# Redesigning a minibinder for a bacterial cyclic nucleotide-binding domain-containing protein

The target was a bacterial cyclic nucleotide-binding domain-containing protein: MNSINSLNSIKCACCDARSEDIRQAFSFLSAAETEELCSYLELREWPADAVVFKEGVSADDYVGFLIEGKLVVKNKTEYWDKNIIIAILEKGAMVGEGAFLDSGPRSNDVIAVEPSRLLTLSVRKMEELIAKNPTLAIKILKRMLYIMNKRLRKAGERISELL

The starting binder was: ERRRLSKAKLRRLIEKLIRFVEEEKVRHPDDRDEFQDIKDRLEDLLDKLDNDDDDVQDELEDVVDEIQVLAVKIGDEDVVEEVLDVIMEVAR

This is the structural model for those sequences.
């Protein structure tokens, strides 16, 4: 990858990231599997206070894995005009999976609270991975299911606390 | 589509947040001054509500944002969620 000479291009995903951050994000994969996955990823960067995803926008469909920085997820409530933080996402977290899975609009605002870097996987690149290495694609989907299940259980705990 | 909280609900919410912030101040001694500043603002809002100030909810929304920003700064996700729970309990 020659991203050093192209300040305007999306950087090669794993080439410009620290090995430990890559291993943390993809700890469910072998080293060989991670290397193959990286050829389907793009590295994207946001400065502090930047909007990573805007609720209601359908212009993009990638899922991201946070390898540096910190994000907050914001949304509205029935009685609150200002967006409120509903989750904090730290290094190793997955973000944006809803639009990636259902092709719908982004469900939340996601804001970088400090300089942040994501390894992103588009729907198109996932389709290419499924065609080339369906076993690896299944592992990624299982990881997404695992993360979504943890988030669902946490939401269920909050509902129980409010009843 | 969003509804404004009644004066009674705003009062209850502010009172619950004052108690919550006082508890968090005790639990987070390194951030004591920041929590105290937030508590002072909540107490000022309670006075404004008693004086029929029109913008109490707008200012309260800013104070809640400050509580959550402090929670992000100190890395305490539980504070973010507990604030949400207080809002939802009162608004219901």

All structures and binding effects here were computed, and none was measured.

## Replacements at positions 1, 3, 81 and 92

The first candidate combined E to L at position 1, R to Q at 3, E to R at 81 and R to Y at 92. Predicted affinity stayed about level, so the starting binder remained the running best.

In the binder's terminal loops, L1 made no steady contact, Q3 preserved arginine's contacts, and Y92 reached target E78 and Y79. On helix 4, R81 lost glutamate's salt bridge to target K154 and lay against R158. Gains and losses may have cancelled.

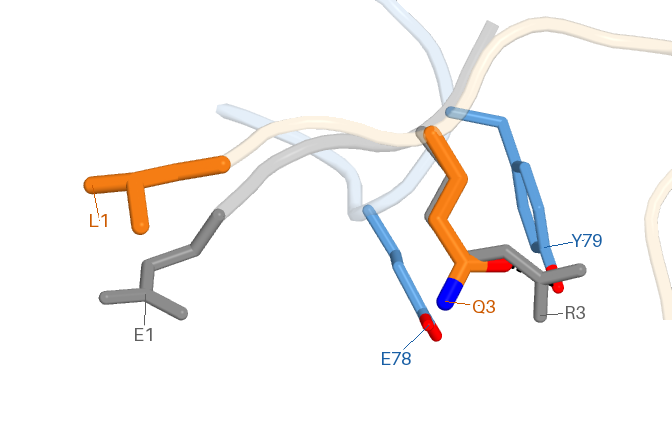
R to Q at 3 and E to L at 1 near target E78 and Y79, with old side chains gray, new ones orange and target residues blue. These views use one predicted model apiece and draw its polar contacts as dashes; only those that persist from model to model count as bonds in the text.

## R to K at position 3

Next came R to K at position 3 alone. It made little difference to predicted affinity and was set aside.

Lysine kept the backbone hydrogen bond to target E78 and traded a hydrogen bond with Y79 for a salt bridge with E78, apparently an even exchange.

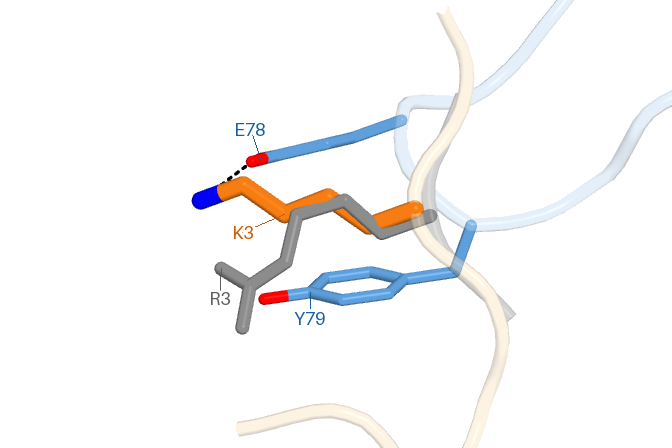
R to K at 3, with target E78 and Y79.

## Replacements at positions 3, 23, 75 and 91

R to K at position 3 returned, alongside E to R at 23, G to S at 75 and A to M at 91. Predicted affinity rose, and all four entered the running best.

K3 again formed its salt bridge, while R23 on helix 1 made no steady target contact. Loop residue S75 hydrogen-bonded to target K70 and E90, which glycine had not engaged. On helix 4, M91 offered target Y79 a larger nonpolar side chain. These last two are plausible contributors, but neither was isolated.

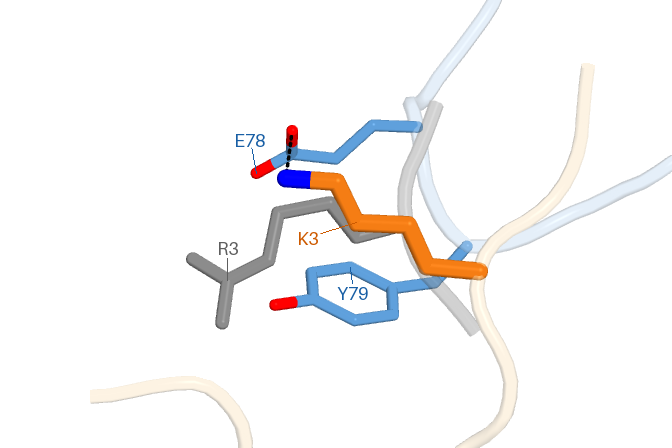
R to K at 3, beside target E78 and Y79.

## L to S at position 84

With L to S at position 84, on helix 4, predicted affinity rose again, and serine was carried forward.

Leucine had touched target I84 and I86, whereas serine touched only I86. Elsewhere, binder Q57 gained a backbone hydrogen bond to target W80, and binder D58 and E61 no longer sat close to the like-charged target D81. Perhaps the smaller side chain let the helices settle more comfortably.

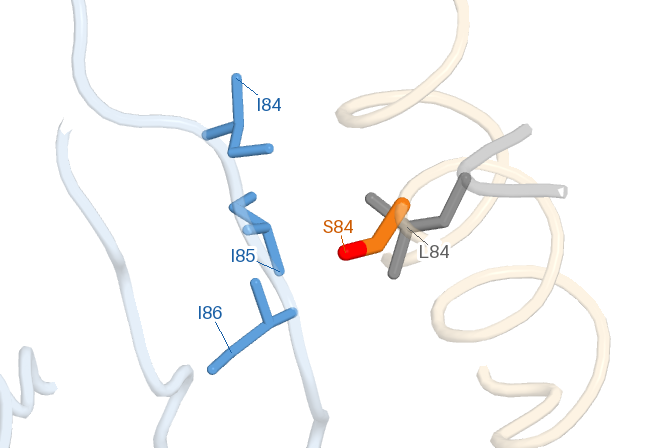
L to S at 84, with target I84, I85 and I86.

## D to S at position 65

Replacing D with S at position 65, on helix 3, left predicted affinity essentially unchanged. The running best kept aspartate.

Serine gave up a salt bridge and only grazed target K82. That charge pair evidently added little, possibly because water competes well for surface charges.

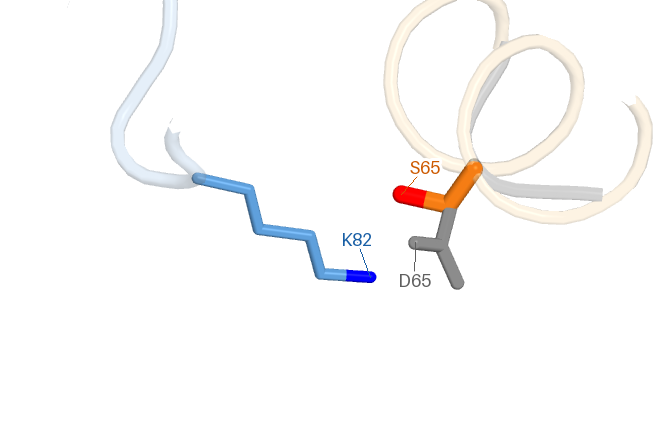
D to S at 65, with target K82.

## Replacements at positions 2, 64, 84 and 85

This candidate carried R to N at position 2, V to T at 64, S to T at 84 and D to T at 85. Predicted affinity fell sharply, and none was retained.

Binder N2 replaced a salt bridge to target D81 with a hydrogen bond and lost touch with W80. The more polar T64, on helix 3, scarcely reached W80. T84 exchanged contact with target I86 for a hydrogen bond to the I85 backbone, and T85 lost the salt bridge to R158. Weaker enclosure of W80 and lost charge pairs could both have mattered.

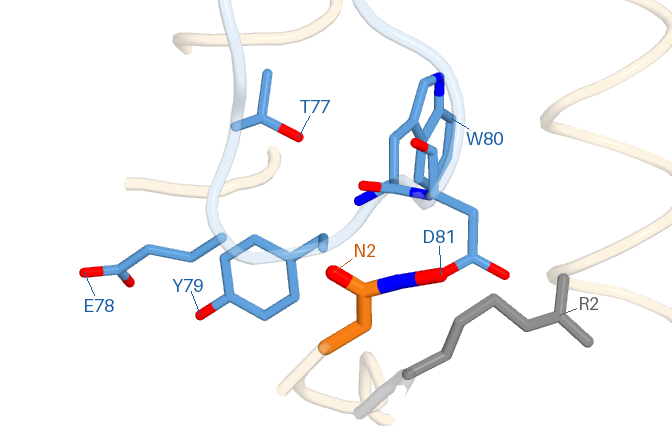
R to N at 2, with target T77, E78, Y79, W80 and D81.

## Replacements at positions 3, 65, 72 and 85

Here the replacements were K to W at position 3, D to N at 65, V to F at 72 and D to E at 85. A steep fall in predicted affinity left the running best in place.

The binder could not be placed reliably, so no new contacts could explain the result. Binder V72, on helix 3, had nestled against target V72, I85 and I88. Phenylalanine might have crowded that patch, but this remained a guess.

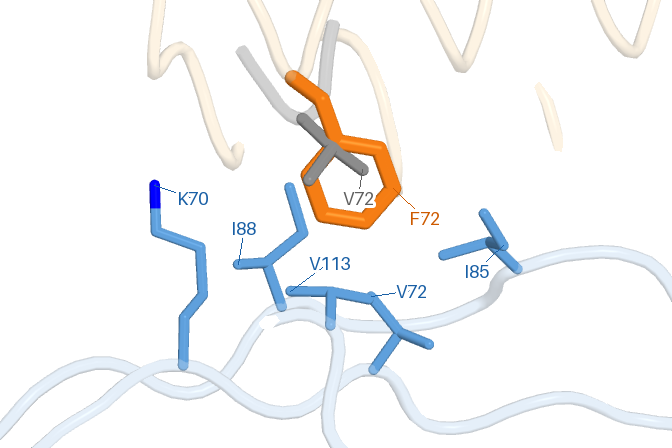
V to F at 72, with target K70, V72, I85, I88 and V113.

## Replacements at positions 5, 64, 72 and 77

The next candidate joined L to E at position 5, V to I at 64, V to I at 72 and E to Y at 77. It was dropped after predicted affinity fell a long way.

Binder E5 put a charge against target Y79 where leucine had been, while I64 still met W80. Of valine's contacts, I72 retained only target I88. On helix 4, Y77 abandoned the K154 salt bridge for target K70, I88 and E90. Binder Q57 also lost its bond to W80, suggesting a wider disturbance that no one replacement could be blamed for.

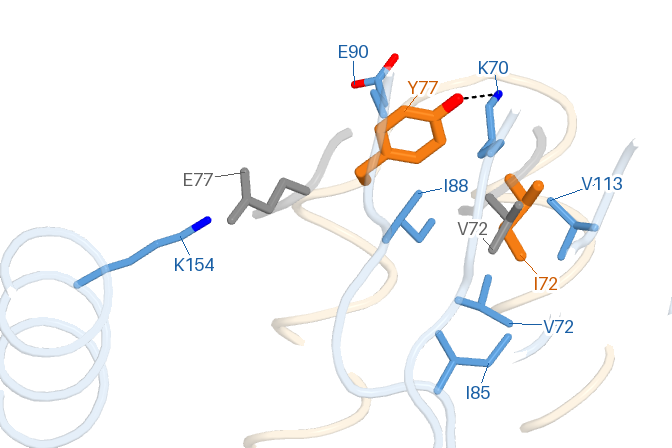
V to I at 72 and E to Y at 77, with target K70, V72, I85, I88, E90, V113 and K154.

## D to E at position 85

Tried by itself, D to E at position 85 hardly moved predicted affinity and was not adopted.

Either acid reached from helix 4 to form a salt bridge with target R158. This replacement alone therefore seemed unlikely to explain the earlier fall that involved it.

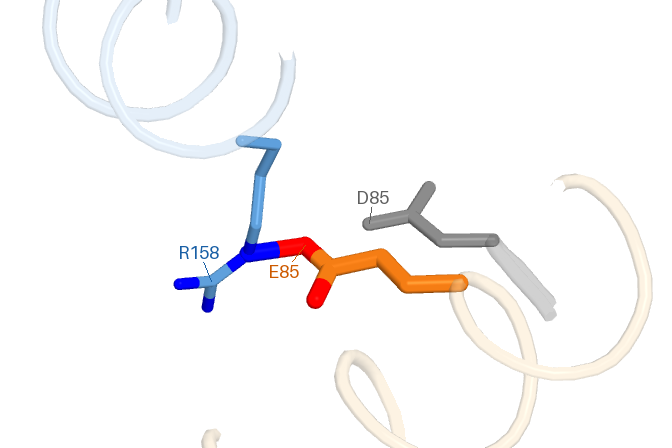
D to E at 85, with target R158.

## L to F at position 13

On helix 1, L was replaced with F at position 13. Predicted affinity fell, so leucine stayed.

Both side chains touched target W80, but with phenylalanine, binder I87 lost contact with it and Q57 lost its hydrogen bond to it. The larger ring probably upset the fit around the tryptophan.

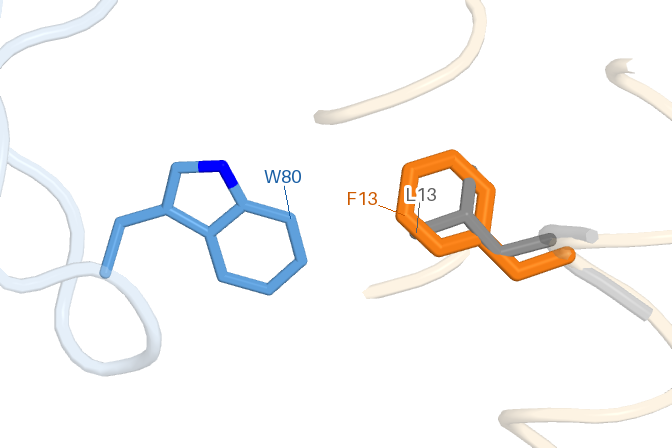
L to F at 13, with target W80.

## E to R at position 77

Reversing a charge with E to R at position 77 left predicted affinity about the same, and the running best stood.

Arginine lost the salt bridge and put a like charge near target K154, yet gained contact with I88. That contact may have compensated, or other helix 4 acids may have sufficed for K154.

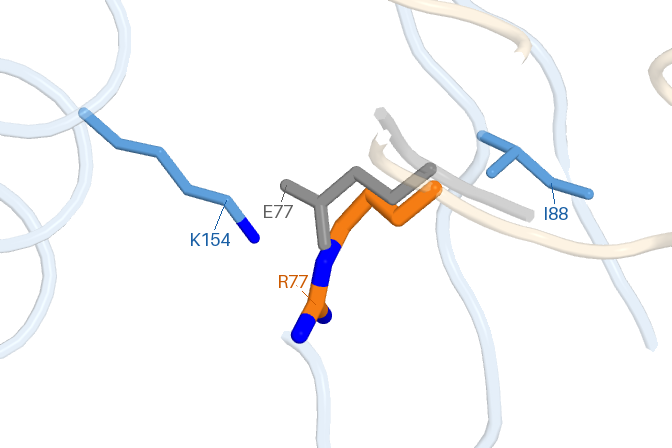
E to R at 77, with target I88 and K154.

## M to L at position 91

Predicted affinity also held steady with M to L at position 91, and methionine remained.

Both rested against target T77, Y79 and W80, suggesting that either nonpolar shape could serve.

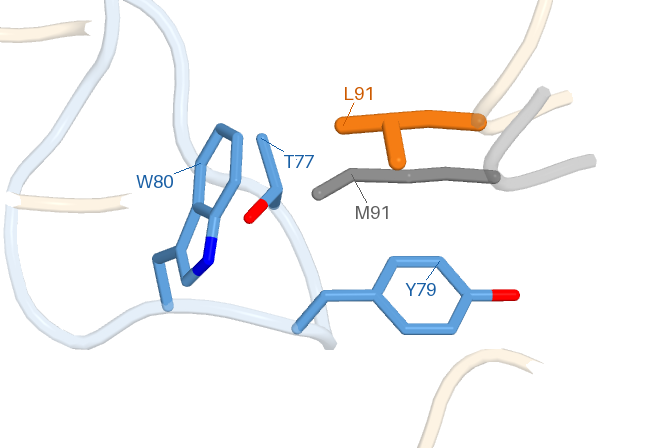
M to L at 91, with target T77, Y79 and W80.

## Replacements at positions 3, 76, 81 and 87

Another candidate brought together K to E at position 3, D to Y at 76, E to D at 81 and I to V at 87. Predicted affinity fell heavily, and all four were discarded.

Binder E3 lost both the salt bridge and the backbone hydrogen bond to target E78, plausibly through repulsion. On helix 4, the shorter V87 no longer reached target W80. Binder D81 kept its salt bridges to K154 and R158, and loop residue Y76, like aspartate, only brushed target I88. Positions 3 and 87 were thus the likelier causes.

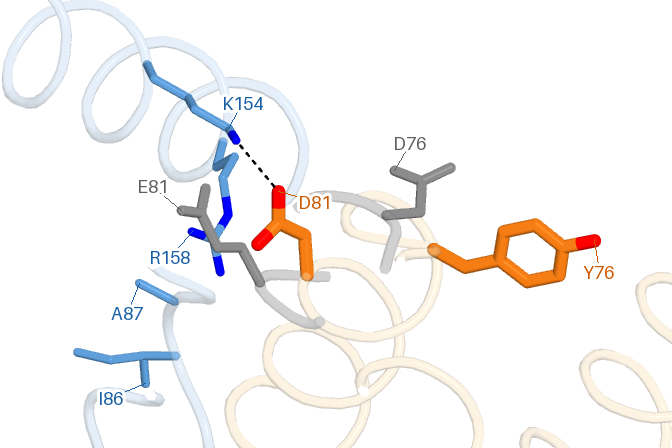
E to D at 81 and D to Y at 76, with target I86, A87, K154 and R158.

## E to Q at position 81

Neutralizing a charge with E to Q at position 81 produced no clear shift in predicted affinity. Glutamate was kept.

Glutamine still lay against target R158 but lost the salt bridges to it and K154, while binder I87 slipped away from W80. The contacts did not explain why these losses cost so little, though neighboring acids may have covered for the charge.

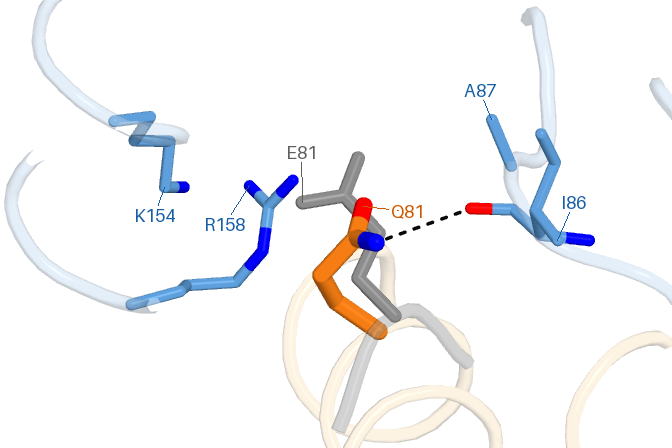
E to Q at 81, with target I86, A87, K154 and R158.

## L to W at position 5

In the binder's N-terminal loop, L was replaced with W at position 5. The fall in predicted affinity was large, and leucine stayed.

Leucine had touched target Y79, and tryptophan reached W80 as well. However, binder R2 lost Y79, and Q57 and L60 lost their contacts with W80. The bulky ring seemed to gain its contact by displacing its neighbors.

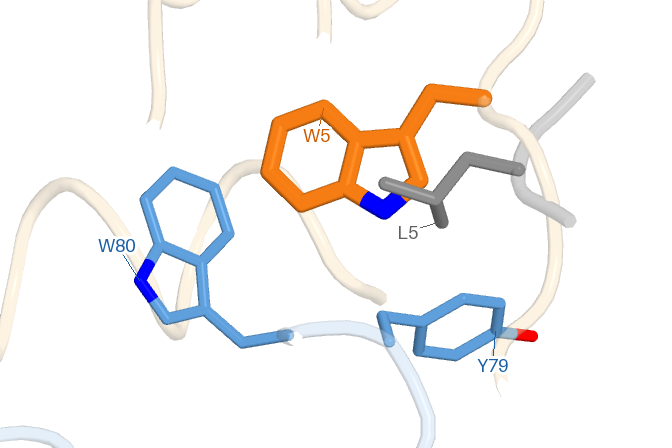
L to W at 5, with target Y79 and W80.

## What the predictions favor

The best design carried R to K at position 3, E to R at 23, G to S at 75, L to S at 84 and A to M at 91. Its predicted affinity was far above the start's, and its modelled interface was confident.

Its sequence was: ERKRLSKAKLRRLIEKLIRFVEREKVRHPDDRDEFQDIKDRLEDLLDKLDNDDDDVQDELEDVVDEIQVLAVKISDEDVVEEVSDVIMEVMR

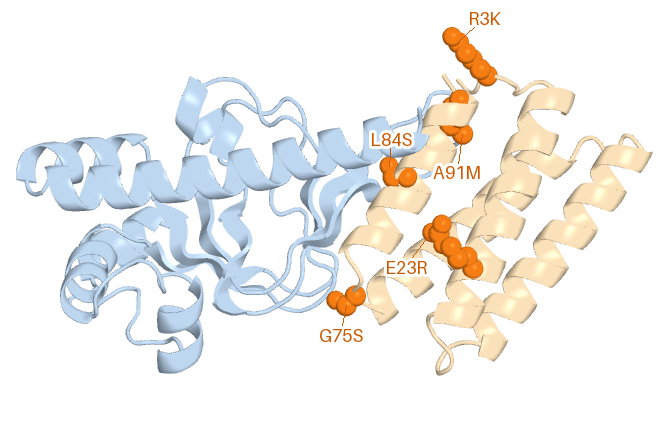
The final complex, with the target pale blue, the binder pale orange and side chains differing from the start as orange spheres.

Above all, the predictions favored a close nonpolar fit around target Y79 and W80, supplied by binder L5, L13, L60, V64, I87 and methionine or leucine at 91. Binder Q57 and E61 added hydrogen bonds to that loop, and R2 and K3 paired with target D81 and E78.

Along the target's strands, the favored design placed binder Q68, V72 and V80 against nonpolar residues and S75 beside K70 and E90, with serine preferred over leucine at 84. Helix 4 acids faced target K154 and R158, although the charges at binder positions 77 and 81, like that at 65, were individually dispensable.

The clearest things to avoid were aromatic replacements at binder positions 5 and 13. Acids at 3 or 5, bigger residues at 72 and reduced contact with W80 from 64 or 87 also looked unfavorable, but were tried only in combinations.